Tuning an antibody Fv against a Mycobacteroides chagasin-domain protein

A patch of strands and loops that mixes aromatic rings, charged side chains and exposed backbone poses a chemical problem: a binder must cover the greasy parts while giving partners to the polar groups it takes out of water. Here the patch belongs to the proteinase inhibitor I42 chagasin domain-containing protein of Mycobacteroides. All structures and binding outcomes below are computed, not measured.

Target sequence: MRGWGLAVLLVGAVGCSSPVEQVSPSRTPVSSPGADVVATDFDNGGRVQLRVGQVFDIVLADDYETTNCQWHDKNGYDWAVLQPLGSLYDPHKKPPDGSQNATYTSRFTAKGPGAVHVTLSEEDNAYPPRVARSFSIDVDVTTESVNS

Starting Fv: VH: EVQLQESGPSLVKPSQTLSLTCSVTGDSVSGREWSWIRKFPGNKLEYMGYILYKRPFPYHPSLKSRISITRDTSKNQYYLQLNSVTTEDTATYYCASQFLDVWGAGTTVTVSS VL: DIVLTQSPATLSVTPGDSVSLSCRASQSVKSGLHWYQQKSHESPRLLIKYANELASGIPSRFSGSGSGTDFTLSINSVETEDFGMYFCQQMYSTPYTFGGGTKLEIK

The predicted pose of the binder on its target:
């Protein structure tokens, strides 16, 4: 085996510091004011259903101060179906699972019927960036009545 | 209402560092994405990059070795530094909100000896 | 990099004319195409977002259409305040890019 290929497979060895994990014995409910639907780290690789007009948040554990890595949206999905409304890094809001000291939130509105695959990546600022973690979720949007 | 205003020198010599300030009012610079864009003579616009918290990403590939975007939350400002400028960096520089729906007035910087 | 090609480079019209400005992407940006106006000595102003959605405060004489690679900005009955530069912009894929612009000028 050539040693160079194995080093590429060690995800935890790329340019970001590993965070000090804390495992909480219980989870607090996810709070995301103004969102109708919330996904978290536990929904990675999962699926969510939205209706047109709903606000959707993806809330992920983050800790740029410790890890030197930060989440961002990879884009590449149809904004006519799911429209991004912005991202927020809060260094003082702990994630629901207690695993890190901060949160990253990406907010969306369900714009039109369809299905998209959303991918977020926790990366350093190298070029090309090195990836520490990935998050993905399938989002289905239907035309049912808009909830207030 | 969010408002953005650029400030900095109008003239910079080649090989020096260009440093610009964006003052933000009506919103906190902390935790949100804030962008820098420039417009060259001849009306070519270039997206330079953004900052989220302390992390500047994504930079335009041609700038990555020379650019730094930073912030100061106590002043509610964010900054552009562009190192080793040449006359090709002569442009009007804009700060803008994440989706480029709010822009500063722009500041014209000439790089000349 | 996704190249956005705008045509024509210059459009000379009389107030009251209706016009269409073209933006073509080198690869699909789906609906991730936005339009900006920039008048002399002003900053860019967002006109159309997501190909066809009118931005807040923009007159209804402006409209956008298209998806994928071919996009159009239409101005129904041009007014004197509409003269200036028009740019398309994509945020579908990094690096984010702008078109070269179309100058709308008085005939």
């Amino acid at each position: 085996m050539r040693g160079w290929g194995l080093a590429v497979l060690l995800v935890g060895a790329v340019g970001c510091s590993s965070p000090v994990e804390q495992v909480s014995p219980s989870r607090t409910p996810v709070s995301s004011p103004g969102a109708d639907v919330v996904a978290t780290d536990f929904d990675n690789g999962g699926r969510v259903q939205l209706r047109v007009g709903q606000v959707f948040d993806i809330v992920l554990a983050d800790d740029y101060e410790t890890t030197n890595c930060q989440w961002h949206d990879k884009n590449g999905y149809d904004w006519a179906v799911l429209q991004p409304l912005g991202s927020l890094y809060d260094p003082h809001k702990k994630p629901p699972d207690g695993s890190q000291n901060a949160t990253y939130t990406s907010r969306f509105t369900a714009k039109g019927p369809g299905a998209v695959h959303v991918t977020l990546s926790e990366e350093d600022n190298a070029y090309p960036p090195r990836v520490a973690r990935s998050f993905s979720i399938d989002v289905d949007v239907t035309t049912e009545s808009v909830n207030s | 209402e969010v408002q953005l205003q650029e400030s900095g020198p109008s003239l910079v010599k080649p090989s020096q560092t260009l440093s610009l300030t964006c003052s933000v009012t009506g919103d906190s610079v902390s935790g949100r994405e804030w962008s820098w864009i420039r417009k060259f003579p001849g009306n070519k616009l270039e997206y330079m990059g953004y900052i989220l918290y302390k992390r500047p990403f994504p930079y335009h590939p041609s700038l990555k070795s020379r650019i730094s975007i930073t912030r100061d939350t106590s002043k509610n400002q964010y900054y552009l530094q562009l190192n080793s400028v040449t006359t090709e960096d002569t442009a009007t520089y804009y700060c803008a909100s994440q989706f480029l729906d709010v822009w500063g007035a722009g500041t014209t910087v000439t790089v000349s000896s | 990099d996704i190249v956005l090609t705008q045509s024509p480079a210059t459009l000379s019209v009389t107030p009251g004319d209706s016009v269409s400005l073209s933006c073509r992407a080198s690869q699909s940006v789906k609906s991730g195409l936005h339009w900006y106006q920039q008048k002399s000595h002003e900053s860019p102003r967002l006109l159309i977002k997501y190909a066809n959605e009118l931005a807040s405060g923009i007159p209804s004489r402006f409209s956008g259409s298209g998806s994928g690679t071919d996009f159009t900005l239409s101005i129904n009955s041009v007014e004197t305040e509409d003269f200036g530069m028009y740019f398309c912009q994509q945020m579908y894929s990094t690096p984010y890019t702008f078109g070269g612009g179309t100058k709308l000028e008085i005939k």

Numbering runs sequentially along each chain, not by an antibody scheme. Each design is made from, and compared with, the best so far, called the working design.

The first design pairs VH Y50→E with VH F99→I. The tyrosine only grazes target H72, while the phenylalanine rests on target P84, L85 and G86. As modeled, the pair appears to impair binding. The glutamate still grazes H72, and the isoleucine just reaches P84. This strand may need a broad ring to cover it, though either mutation could be responsible.

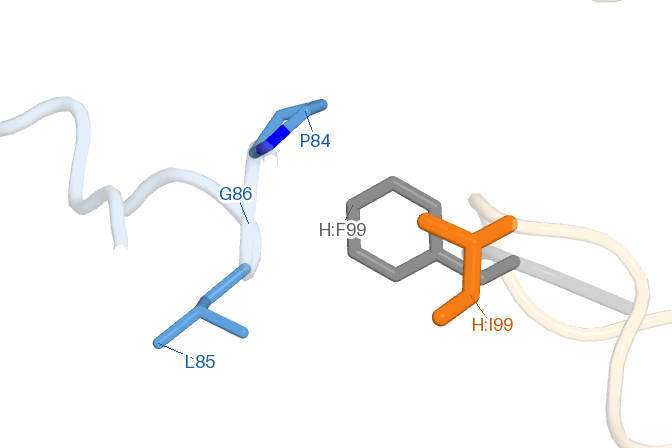
VH F99→I beside target P84, L85 and G86, with the old side chain gray, the new one orange and target residues blue. Dashes in these pictures mark polar contacts in a single prediction; the discussion ignores those that don't recur across predictions.

Next come VH L52→H and VH F99→W. The leucine lies against target Q70 and Y104, its backbone hydrogen-bonded to Q70, and the phenylalanine covers target P84 to G86. The predicted advantage goes to the working design, by a wide margin. The variant cannot be placed reliably on the target, so there are no contacts to explain the loss.

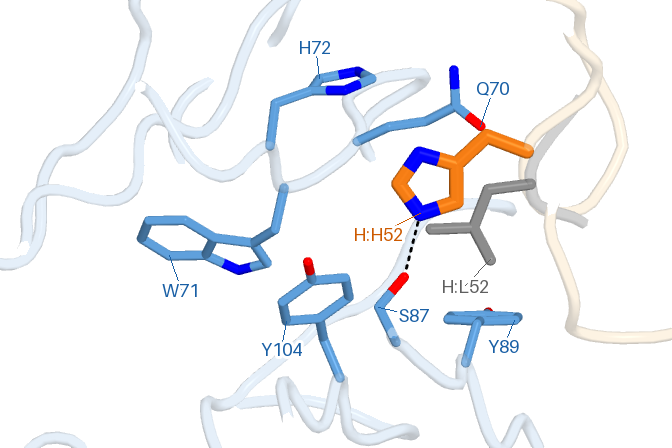
VH L52→H among target Q70, H72, Y89 and Y104.

VL T94→G removes a side chain with no lasting target contact. With it, the predicted hold on the target is about unchanged. Glycine makes no lasting contact either, suggesting that the threonine contributes little. The mutation is not kept.

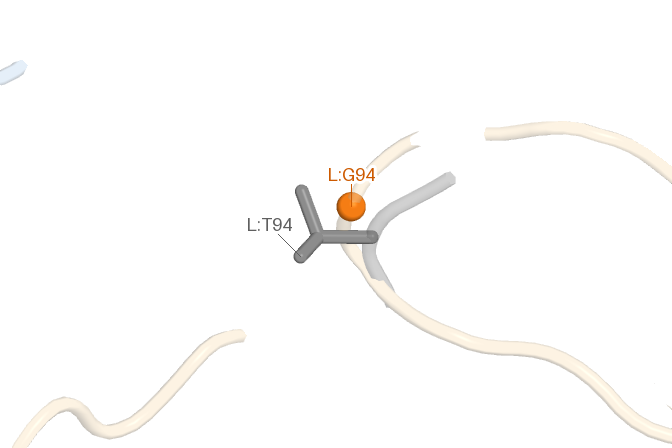
VL T94→G, with no target residue near enough to draw.

VH L52→E and VL Y96→D replace the leucine on target Q70 and Y104 and a tyrosine hydrogen-bonded to target N75. The computed result is much weaker binding. No trustworthy arrangement of the complex emerges. One possible reason is the cost of stripping water from the new carboxylates.

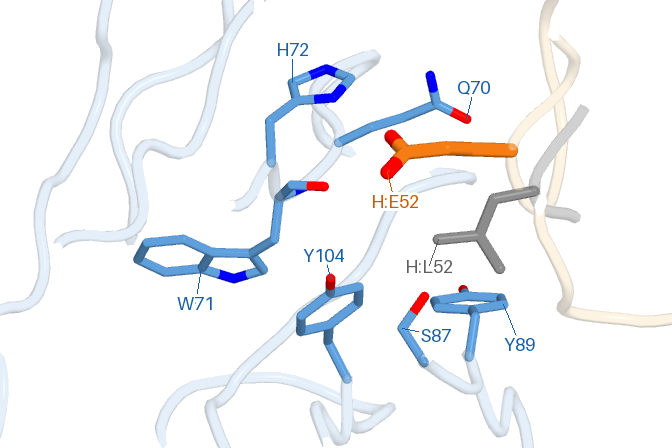
VH L52→E among target Q70, H72, Y89 and Y104.

VH F99→S and VL Y50→R exchange the rings that lie, respectively, on target P84 to G86 and on target W79 and Q83. Modeled together, they appear to impair binding severely. The Fv finds no dependable position, plausibly because neither a small hydroxyl nor a flexible cation replaces aromatic packing.

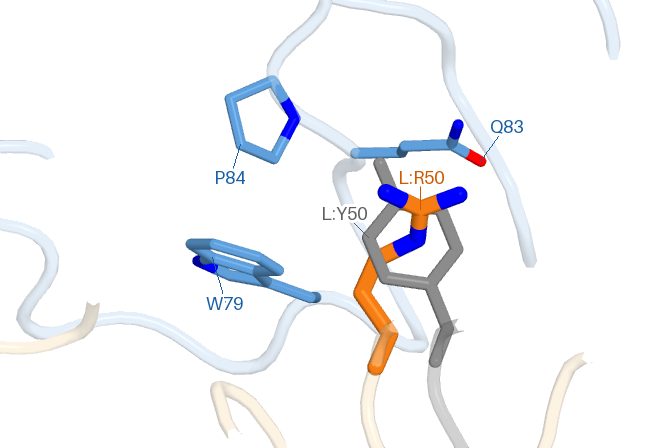
VL Y50→R beside target W79, Q83 and P84.

Another design combines VH Y53→W and VH F57→Y. VH Y53 sits among target Y64, E65, Y89 and P91 and hydrogen-bonds to E65, while VH F57 touches target H72. The prediction favors the working design. The new tyrosine reaches target N125 as well as H72, but the tryptophan keeps only Y89 and P91. Losing the hydrogen bond to E65 may be part of the cost.

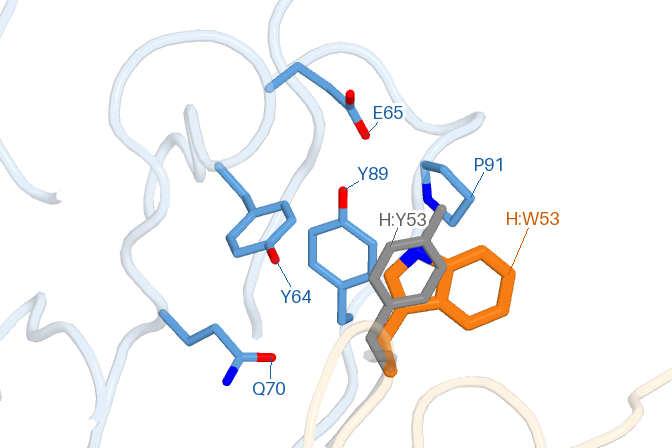
VH Y53→W among target Y64, E65, Y89 and P91.

VH Q98→L and VH F99→W alter neighbors in CDR-H3. The glutamine brushes target G86 and S87, beside the phenylalanine on target P84 to G86. With this pair, the predicted hold tightens, and it becomes the working design. Tryptophan covers the same stretch, leucine has no steady partner, and VL E53 gains a hydrogen bond to target Q83. A larger ring may cover the strand better, but neither mutation is tested alone. Tryptophan is at least tolerated here, which casts suspicion on the earlier VH L52→H.

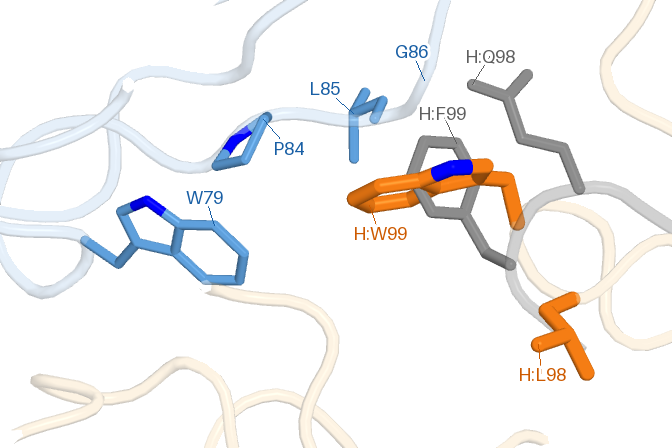
VH Q98→L and VH F99→W near target W79 and P84 to G86, with the old binder laid onto the new pose.

VH F57→L and VL Y92→D follow. The phenylalanine contacts target H72, and the tyrosine lies on target G76 and W79, with hydrogen bonds to N75 and G76. Computed binding is far weaker. The complex is too uncertain to read, but placing an aspartate near a loop that already carries target D73 and D78 could be unfavorable.

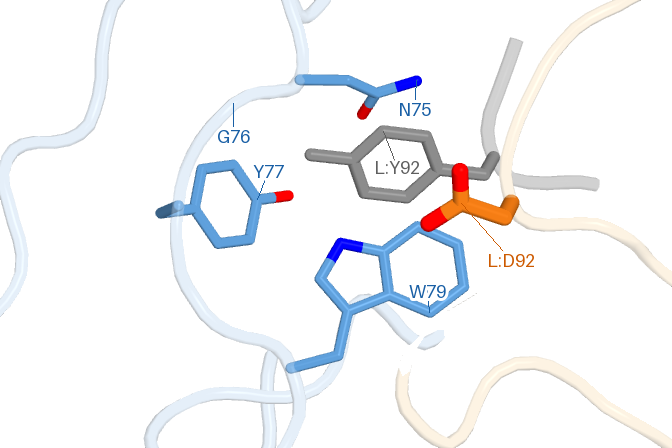
VL Y92→D beside target N75, G76, Y77 and W79.

VH R32→W and VH R55→Y turn arginines into aromatics. The first leans on target L88. The second runs along target Y64, Q70, D124 and N125, hydrogen-bonding to the backbone of E123 and D124. In the model, the pair appears to impair binding. The tryptophan merely skims target S87, and the tyrosine meets target Y64, Q70 and H72 without those backbone bonds. Arginine, rich in hydrogen-bond donors, probably suits exposed carbonyls better.

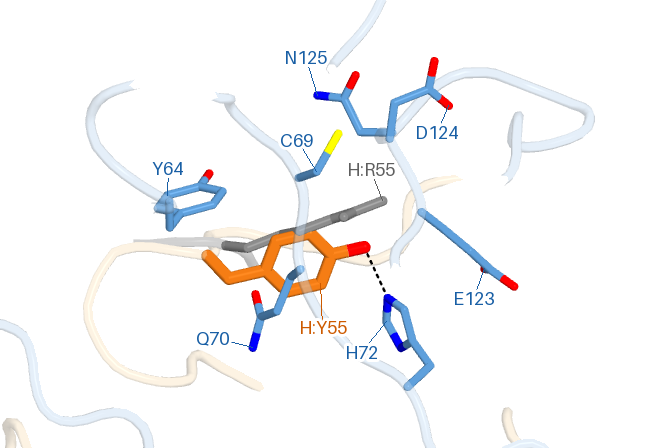
VH R55→Y among target Y64, Q70, H72 and E123 to N125.

VL T94→K revisits the threonine that lacks a stable target contact. The predicted advantage goes to the variant, now the working design. The lysine has no stable contact either. Elsewhere, VL Y92 gains packing against target N75, while VH L52 loses its packing on target Q70, Y89 and Y104. These contacts do not explain the gain.

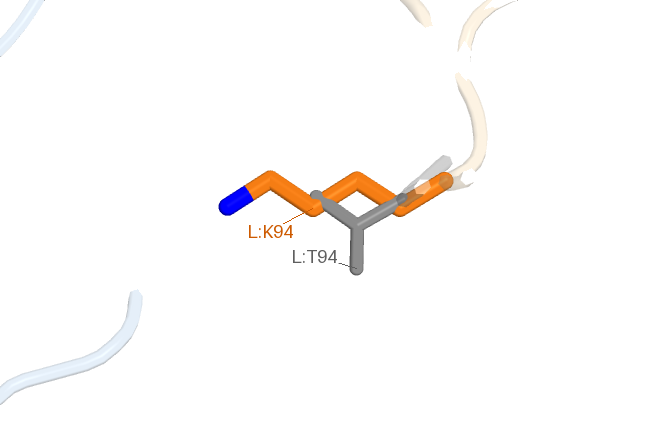
VL T94→K, with no target residue near enough to draw.

VH W99→F restores the original ring where tryptophan covers target P84 to G86. With it, the predicted hold loosens sharply. Phenylalanine keeps L85 and G86 but misses P84. With leucine at VH 98, the larger ring seems necessary to span the strand.

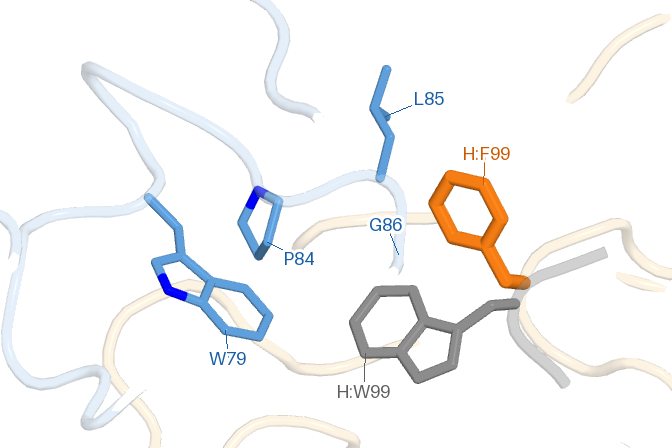
VH W99→F beside target W79 and P84 to G86.

VH F57→Y and VH L98→E change residues that have no persistent target contact in the current working design. The calculation gives much weaker binding. Yet the tyrosine lies against target H72, and the glutamate hydrogen-bonds to target S87. Packing lost elsewhere, at target N75, L88 and K111, may outweigh these additions.

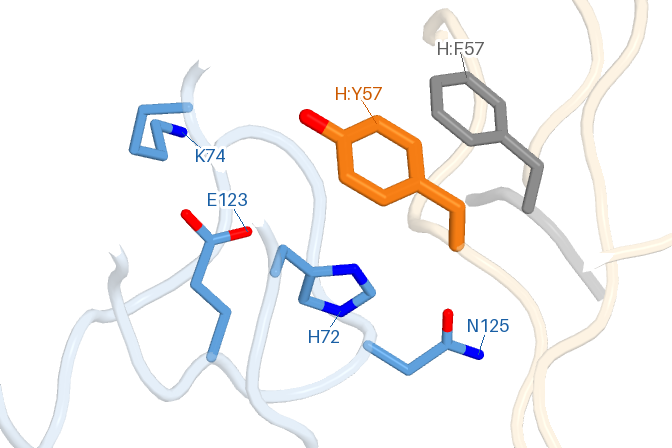
VH F57→Y near target H72, K74, E123 and N125.

VH L98→E is then paired with VH W99→F, replacing the unengaged leucine and the tryptophan on target P84 to G86. Modeled together, they appear to enhance binding, and both are carried forward. The Fv shifts on the target. The glutamate rests on target G86 and hydrogen-bonds to the S87 backbone, while the phenylalanine reaches target W79 as well as P84 to G86. Each mutation has appeared in a much poorer design, so these neighbors probably depend on each other, with glutamate perhaps seating the loop where the smaller ring fits.

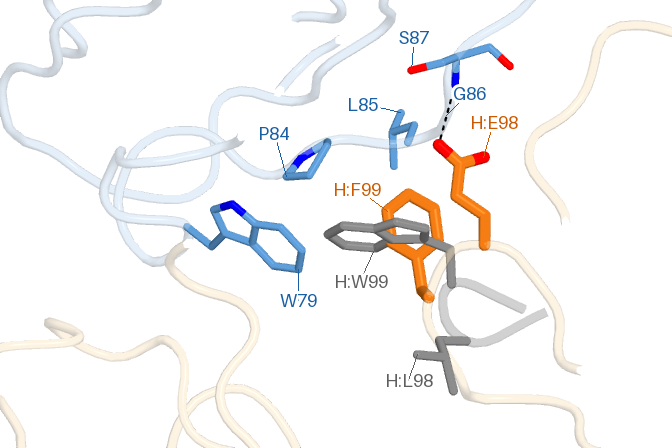
VH L98→E and VH W99→F near target W79 and P84 to S87, with the old binder laid onto the new pose.

VH G31→S comes with VL M91→Q. The glycine pairs backbone to backbone with target Y89, and the methionine lies on target W79, its backbone bonded to target N75. The computed comparison favors the working design. Glutamine preserves the methionine's contacts, but serine loses the Y89 bond and only brushes target S87 and L88. That bond may require glycine's small size or backbone freedom, although a more polar neighbor for W79 could also cost something.

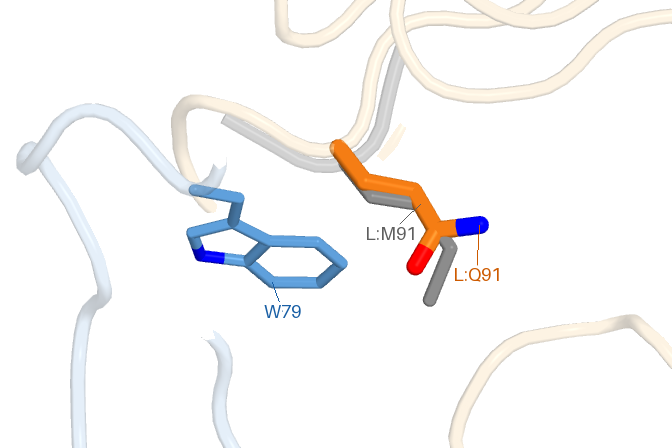
VL M91→Q beside target W79.

The best design overall is the one produced by VH L98→E with VH W99→F, and it is predicted to bind far better than the start. Its net mutations are just VH Q98→E and VL T94→K. In its confidently modeled interface, VL K94 now lies against target K74 and hydrogen-bonds with the backbone of target D73 and K74.

Final Fv: VH: EVQLQESGPSLVKPSQTLSLTCSVTGDSVSGREWSWIRKFPGNKLEYMGYILYKRPFPYHPSLKSRISITRDTSKNQYYLQLNSVTTEDTATYYCASEFLDVWGAGTTVTVSS VL: DIVLTQSPATLSVTPGDSVSLSCRASQSVKSGLHWYQQKSHESPRLLIKYANELASGIPSRFSGSGSGTDFTLSINSVETEDFGMYFCQQMYSKPYTFGGGTKLEIK

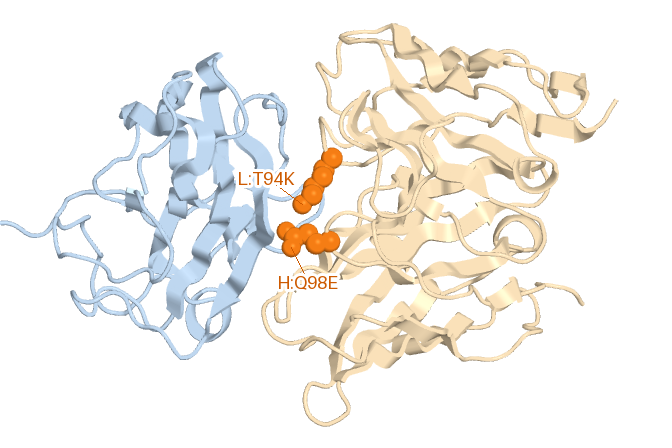
The final complex, with the target pale blue, the binder pale orange and the side chains that differ from the start as orange spheres.

For this target, the predictions favor an aromatic ring at VH 99 over target P84 to G86, chosen together with its neighbor: tryptophan suits leucine at VH 98, while phenylalanine with glutamate does best. They also favor lysine at VL 94. On the less direct evidence of paired mutations, they favor keeping glycine at VH 31 for the bond to target Y89, leucine at VH 52 against target Q70 and Y104, tyrosine at VH 53 for target E65, and arginine at VH 55 for the target backbone at D124. The same holds for the tyrosines at VL 50, 92 and 96, which line the target from N75 to Q83. The predictions disfavor designs that swap these tyrosines or VH L52 for charged residues, or that strip the ring from VH 99.